# Antibody substitutions against an Enterococcus HigA antitoxin

The target is a HigA family addiction module antitoxin from Enterococcus: MANKNGYDIEMSYVVAPGETLKEVAEELGLSHKDLAERLGITPKTISKIVNGTAPITPETALKLERVLGISSNFWNQLELNYRENLTEARVLQGTYSK

The starting antibody Fv, with its heavy chain (HC) and light chain (LC) each numbered sequentially: VH: QVQLQESGPGLVKPSETLSLTCTVSGFSIGSYSWHWVRQAPGKGLEWLGVITISGDTTYNTPFTSRLTISVDTSKNQFSLKLSSVTAADTAVYYCARNELPIIDHWGQGTLVTVSS VL: EIVLTQSPDFQSVTPKEKVTITCRASQSVDSYLHWYQQKPDQSPKLLIKHANELESGIPSRFSGSGSGTDFTLTINSLEAEDAATYYCQQMWDLPNTFGQGTKLEIK

Predicted starting complex, target first:
Amino acid sequence: MANKNGYDIEMSYVVAPGETLKEVAEELGLSHKDLAERLGITPKTISKIVNGTAPITPETALKLERVLGISSNFWNQLELNYRENLTEARVLQGTYSK
Amino acid sequence: QVQLQESGPGLVKPSETLSLTCTVSGFSIGSYSWHWVRQAPGKGLEWLGVITISGDTTYNTPFTSRLTISVDTSKNQFSLKLSSVTAADTAVYYCARNELPIIDHWGQGTLVTVSS
Amino acid sequence: EIVLTQSPDFQSVTPKEKVTITCRASQSVDSYLHWYQQKPDQSPKLLIKHANELESGIPSRFSGSGSGTDFTLTINSLEAEDAATYYCQQMWDLPNTFGQGTKLEIK
């Protein structure tokens, strides 16, 4: 689908770092259950991260580095970028929805 | 074949530390999470805590100040220490393996009696 | 903490009857609800995993159903050897709590 308004279309689709985690896990053939077990965190926490309702914490980022071999800095930077993108999108939405 | 075996003193005096070891055979202890569960005589199962693959521990709320769970990978063992015990801590203690958030293997259990 | 409430606490049943045990969670546990059987002086034994998956080696007369907060263990034709205490456990969140147990006796 072609996007005709570059300012508004990204608000609904600001992507949480959990989507990147989900994609990485799929590429490695790890289910959410496998990932939770390997990380030593609860299924509830994995579900919330993947759904975007909980962040990847610095502690979880370290566990992800240990389990997946992807630097904790990568995950921490994704979280920072997500928070910045989310804030910018809300400002733009508030500007246009007024 | 997976086997879990609890060991330790069957009698502990009040105010002392209850100490148990679970010896694991048939696989590497570092590949799973490990739980302790207890059952007072005639009562239900009570979850005590877990040590994860990453070495993190979480304890059930009533035990957070008294319980320590640890792993010794060189001996393929994990252990429980419960300090300041009372008669209320008399129970059968089980060690257990967690895989794909299921407890799929239980030890045979060991009775620990707290008595003066 | 997620509280699991089983019903009934105790049931005396006749062989070949259908038995239903319920487990109700204080908040959603998705499908991370497991059932164990414990006979006197024995360790618990896994029966049903993830609400409805029969563990290998368990007779097909056992089944589980439910998701979220309401779960059921069913024994379709009770055998004398099924006299035991049954526990549900959630492993959705920590602490990984157990239900209080349901004791089945054979009449």

All structures and binding outcomes here are computed predictions, with no experimental measurements behind them.

1. LC Y32, in CDR-L1, rests against the target's K33 and P43. Does Y to M at LC position 32 render the antibody less effective at binding? Prediction: Yes, far less effective, so the starting design remains the current lead. The mutant cannot be placed on the target with confidence, which leaves its contacts unknown. A flexible methionine is probably a poor stand-in for the broad aromatic ring, which can lie against both a proline and the hydrocarbon stem of a lysine.

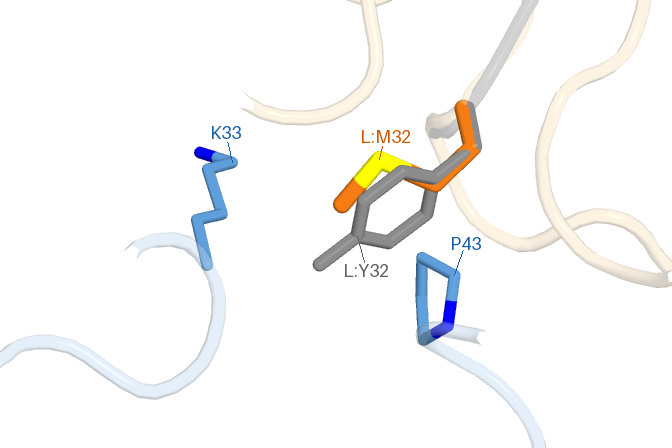
Y to M at LC position 32, overlaid on the starting design's pose, with the old side chain in gray, the new one in orange and target K33 and P43 in blue. In every panel, a dashed line is a polar contact in that particular model; the description keeps to bonds found in a majority of the models.

2. HC L100, in CDR-H3, lies against target K33 and D34, while its backbone hydrogen bonds to target E37. Does binding get worse or better with L to S at HC position 100? Prediction: Better, most likely, and this mutant becomes the current lead. The serine hydrogen bonds to E37, although the leucine's packing is gone and HC I53 loses its contact with target R38. A small polar residue seems to suit this charged stretch of helix better than a greasy one.

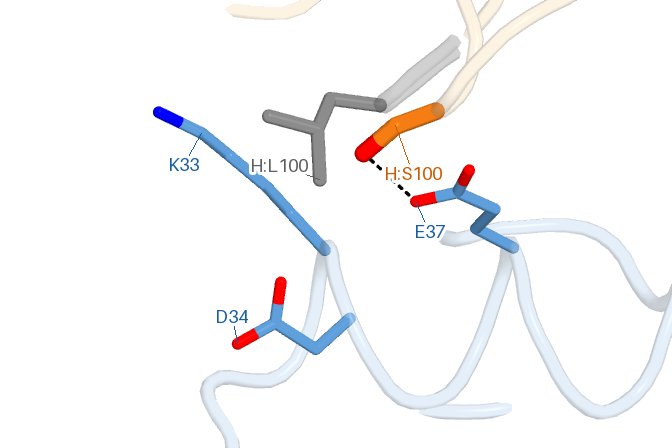
L to S at HC position 100, with target K33, D34 and E37.

3. Next along CDR-H3, HC P101 sits against target P43. P to M at HC position 101: keep or toss? Prediction: Keep; modelled binding improves greatly, and the current lead now carries both HC S100 and M101. The methionine retains the P43 contact and also reaches target K33, A36 and E37. Beside it, HC S100 gains packing against K33 and a hydrogen bond to target D34. The long side chain probably covers surface that proline could not reach, and removing the proline's backbone constraint may help the loop settle.

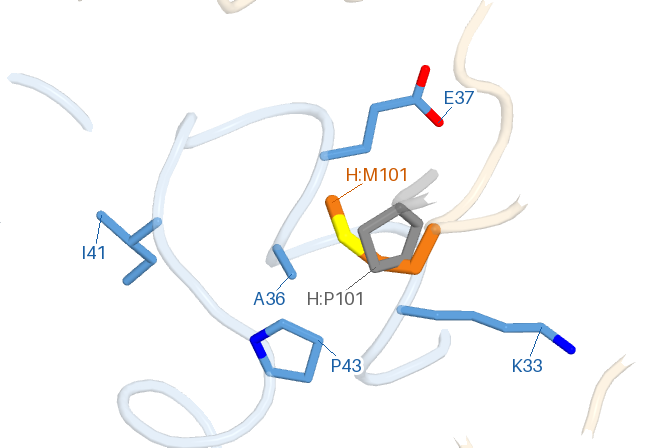
P to M at HC position 101, with target K33, A36, E37, I41 and P43.

4. HC S31, in CDR-H1, only grazes target E37. Does S to R at HC position 31 make the antibody a less effective binder? Prediction: No; about equally effective, and the current lead is unchanged. The arginine forms no lasting contact with the target. A positive charge near a glutamate can look promising, but this one probably stays in solvent, where it adds little and costs little.

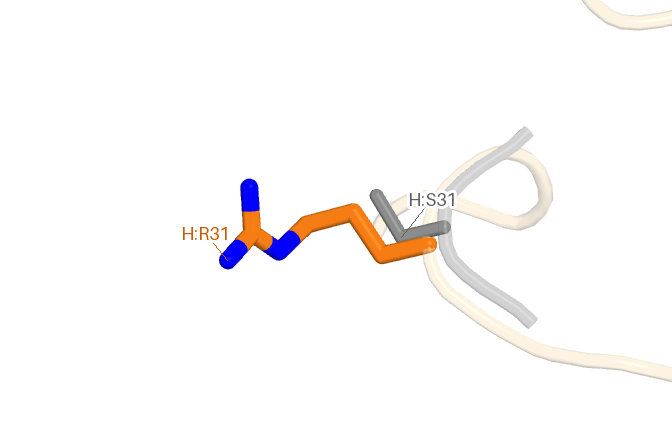
S to R at HC position 31, with no target residue near enough to be drawn.

5. HC S33, also in CDR-H1, makes only slight contact with target E37. Can you tell whether binding gets worse or better with S to K at HC position 33? Prediction: Much worse, most likely, so the serine stays. The lysine does form a salt bridge with E37, and LC Q27 gains a hydrogen bond to target K44. In CDR-H2, however, HC T52 comes away from target G40 and HC I53 from E37. The long side chain appears to push the neighboring loop off the target, at a cost the new charge pair cannot repay.

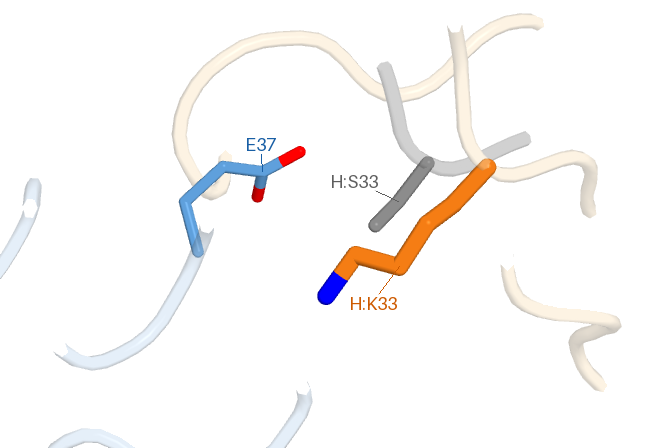
S to K at HC position 33, with target E37.

6. The same serine, at the fringe of target E37, can also be exchanged for a short, branched residue. S to V at HC position 33: keep or toss, binding-wise? Prediction: Toss; computed binding worsens. Valine touches E37 as lightly as serine does. LC Q27 again bonds to target K44, and HC D56 moves away from the like-charged target E59, so the contacts do not explain the decline. The site may simply disfavor extra bulk or the loss of a hydroxyl beside a carboxylate.

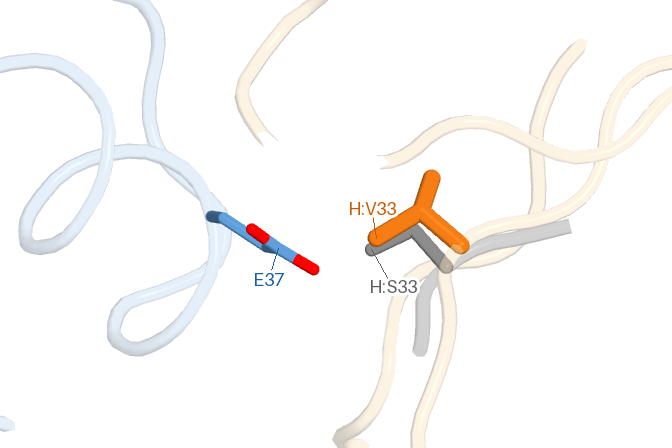
S to V at HC position 33, with target E37.

7. In the current lead, HC M101 stretches across target K33, A36, E37 and P43. Does M to S at HC position 101 render the antibody less effective at binding? Prediction: Yes, less effective, and the methionine is retained. Serine keeps only a glancing contact with P43. Since it also lacks proline's ring, backbone freedom alone seems unable to match methionine, whose packing probably supplies part of the benefit.

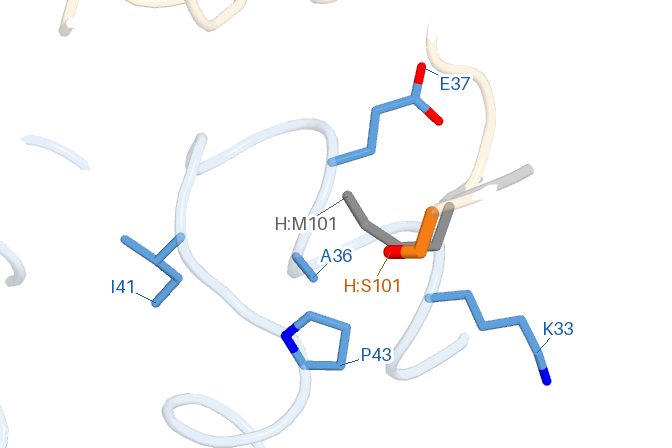
M to S at HC position 101, with target K33, A36, E37, I41 and P43.

8. LC M91, in CDR-L3, just brushes target P43. Is binding worse or better with M to H at LC position 91? Prediction: Far worse, most likely, and the current lead stands. Histidine has equally little contact with P43, but on the other chain HC S100 loses its packing against target K33 and its hydrogen bond to target D34. This suggests that LC M91 helps hold CDR-H3 in place, a job that a rigid, polar ring may do poorly.

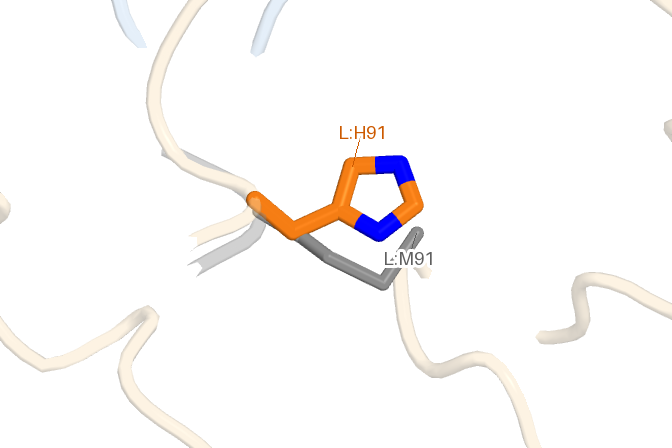
M to H at LC position 91, with no target residue near enough to be drawn.

9. The ring of LC Y32 still lies against target K33 and P43. Y to G at LC position 32: keep or toss? Prediction: Toss; binding is expected to worsen sharply. Glycine has no side chain and makes no stable contact with the target. Taken with the methionine mutant, this suggests that the position needs the size and flat shape of a ring, although these mutants cannot separate the ring's contribution from that of its hydroxyl.

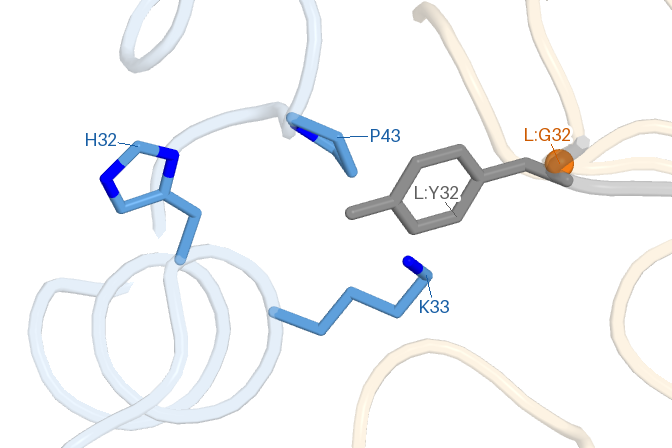
Y to G at LC position 32, with target H32, K33 and P43.

10. Back in CDR-H1, HC S33 sits at the edge of target E37. Does S to H at HC position 33 make the antibody bind less effectively? Prediction: Yes, less effectively, so the serine stays again. Histidine leans on E37 and hydrogen bonds to its backbone, and LC Q27 bonds to target K44. Meanwhile HC S100 loses its hold on target K33 and D34. Lysine, valine and histidine differ in chemistry but are all larger than serine, so limited room is a plausible common cause.

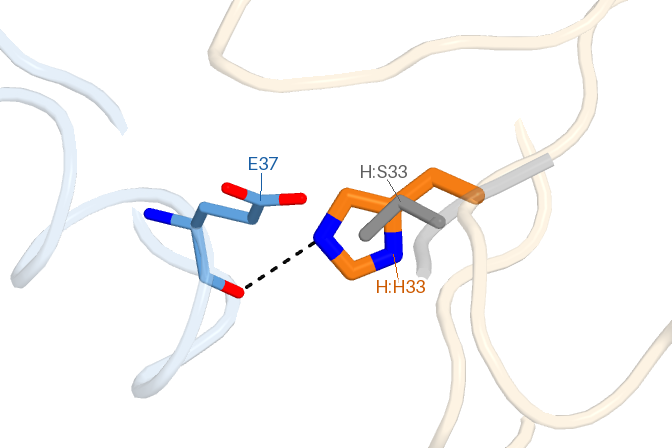
S to H at HC position 33, with target E37.

11. HC I53, in CDR-H2, rests on target E37. Can you tell whether binding gets worse or better with I to D at HC position 53? Prediction: Worse, most likely, and the current lead keeps its isoleucine. The aspartate gives up that packing and only skims target R38. HC T52 also loses contact with target G40, though the backbone of HC S33 gains a hydrogen bond to E37. The likely trouble is that a nonpolar surface has been traded for a negative charge near a glutamate.

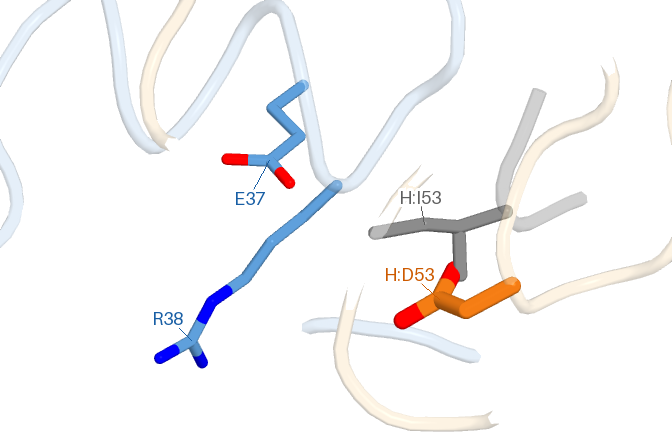
I to D at HC position 53, with target E37 and R38.

12. HC S100 now touches target K33, hydrogen bonds to target D34 and uses its backbone to bond to target E37. S to I at HC position 100: keep or toss, binding-wise? Prediction: Toss; modelled binding weakens. Isoleucine still meets K33, but the bonds to D34 and E37 disappear, and a new one from LC Q27 to target K44 apparently does not compensate. Both leucine and isoleucine fare worse than serine here, which points to a preference for a small hydrogen-bonding side chain.

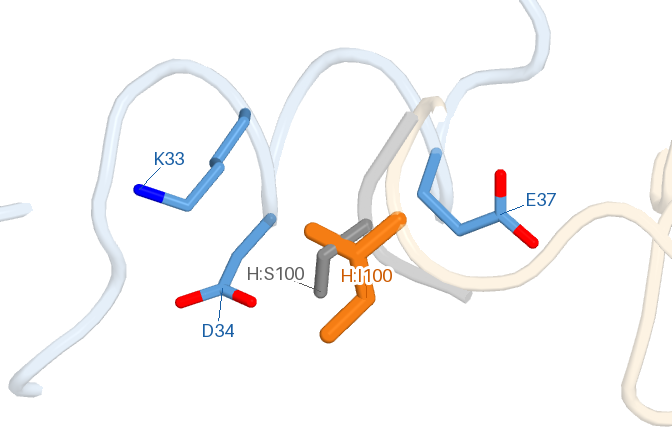
S to I at HC position 100, with target K33, D34 and E37.

13. HC D56, in CDR-H2, forms a salt bridge with target K63 but also lies near the like-charged target E59. Does D to N at HC position 56 render the antibody less effective at binding? Prediction: Yes, much less effective, so the aspartate stays. Asparagine removes the charge conflict with E59 but hardly reaches K63. Because the two side chains are nearly the same shape, the attraction to K63 seems to be worth far more than the repulsion from E59 costs.

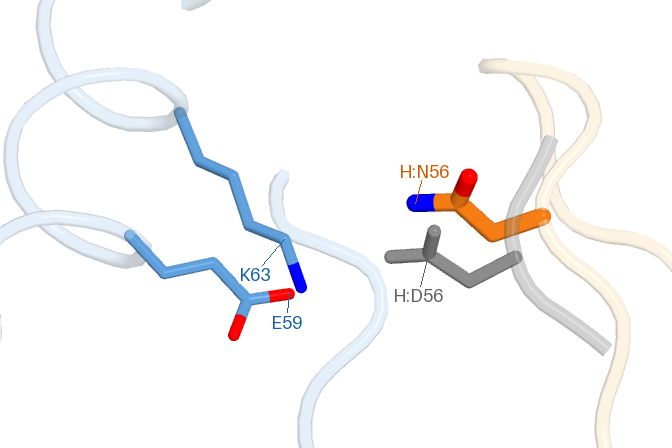
D to N at HC position 56, with target E59 and K63.

14. HC Y32, in CDR-H1, has only marginal contact with target E37. Does binding get worse or better with Y to F at HC position 32? Prediction: Most likely neither, and the current lead keeps its tyrosine. Phenylalanine makes the same faint contact with E37. The substitution removes only the hydroxyl, which therefore appears to contribute little at this position.

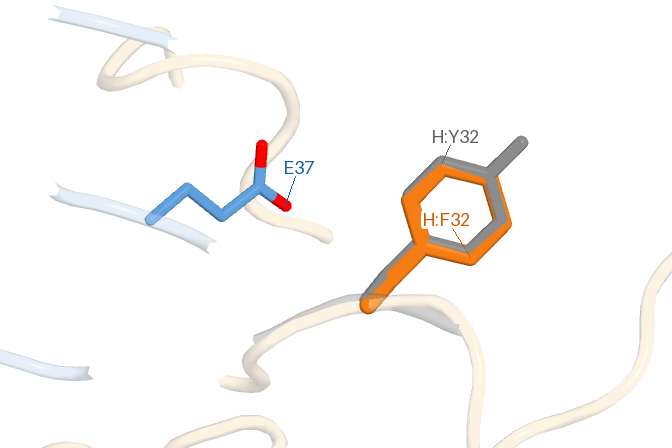
Y to F at HC position 32, with target E37.

15. HC N98, in CDR-H3, scarcely meets target E37. N to S at HC position 98: keep or toss? Prediction: Keep; computed binding improves, and this mutant becomes the current lead. The new serine hydrogen bonds to E37, as now do HC S33 and the backbone of HC M101, while the backbone of HC S100 lets go of it. HC I53 also regains its contact with target R38. The shorter side chain probably lets the glutamate settle among hydrogen-bond donors from both CDR-H1 and CDR-H3.

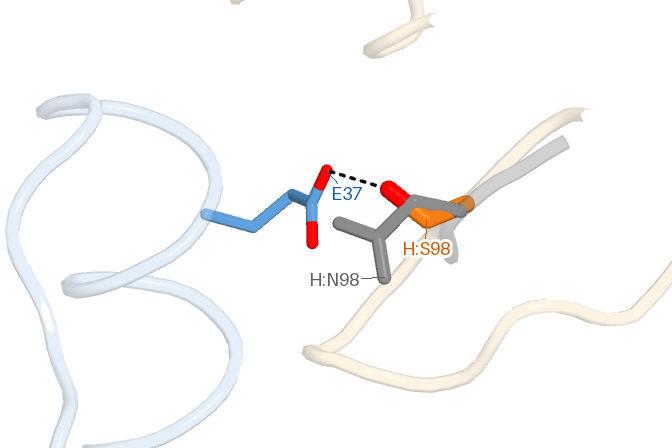
N to S at HC position 98, with target E37.

The best design overall carries N to S at HC position 98, L to S at HC position 100 and P to M at HC position 101, with the LC unchanged. It is predicted to bind far better than the start, and its interface is modelled with confidence.

Its sequence is: VH: QVQLQESGPGLVKPSETLSLTCTVSGFSIGSYSWHWVRQAPGKGLEWLGVITISGDTTYNTPFTSRLTISVDTSKNQFSLKLSSVTAADTAVYYCARSESMIIDHWGQGTLVTVSS VL: EIVLTQSPDFQSVTPKEKVTITCRASQSVDSYLHWYQQKPDQSPKLLIKHANELESGIPSRFSGSGSGTDFTLTINSLEAEDAATYYCQQMWDLPNTFGQGTKLEIK

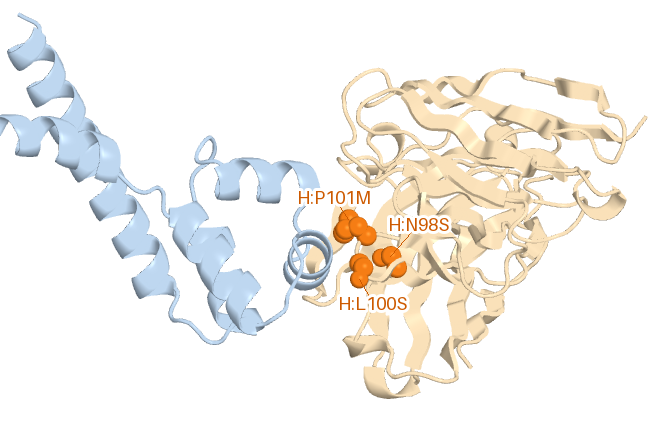
The whole final complex, with the target in pale blue, the antibody in pale orange and the side chains that differ from the start as orange spheres.

Against this target, the predictions favor small hydroxyl side chains facing the acidic D34 and E37: serines at HC 33 and 98 bond to E37, and a serine at HC 100 bonds to D34. Beside them, they favor a long nonpolar residue at HC 101, spanning target K33, A36, E37 and P43, and an aromatic ring at LC 32 against K33 and P43. They also favor a negative charge at HC 56 for target K63, a nonpolar side chain at HC 53 against target E37 and R38, and methionine at LC 91, probably as a support for CDR-H3.

The rest of the modelled interface is not probed by these mutants. HC T52 meets target G40, LC H50 meets target K33 and LC L94 meets target T42. LC W92 covers target P43, K44 and S47, and LC D93 forms a salt bridge with K44.

The predictions argue against larger residues at HC 33, bulky hydrophobic ones at HC 100, shorter ones at HC 101, an acid at HC 53 and histidine at LC 91, and against losing the LC 32 ring or the HC 56 charge. They favor a new salt bridge or hydrogen bond only where it does not come at too great a cost to the neighboring contacts.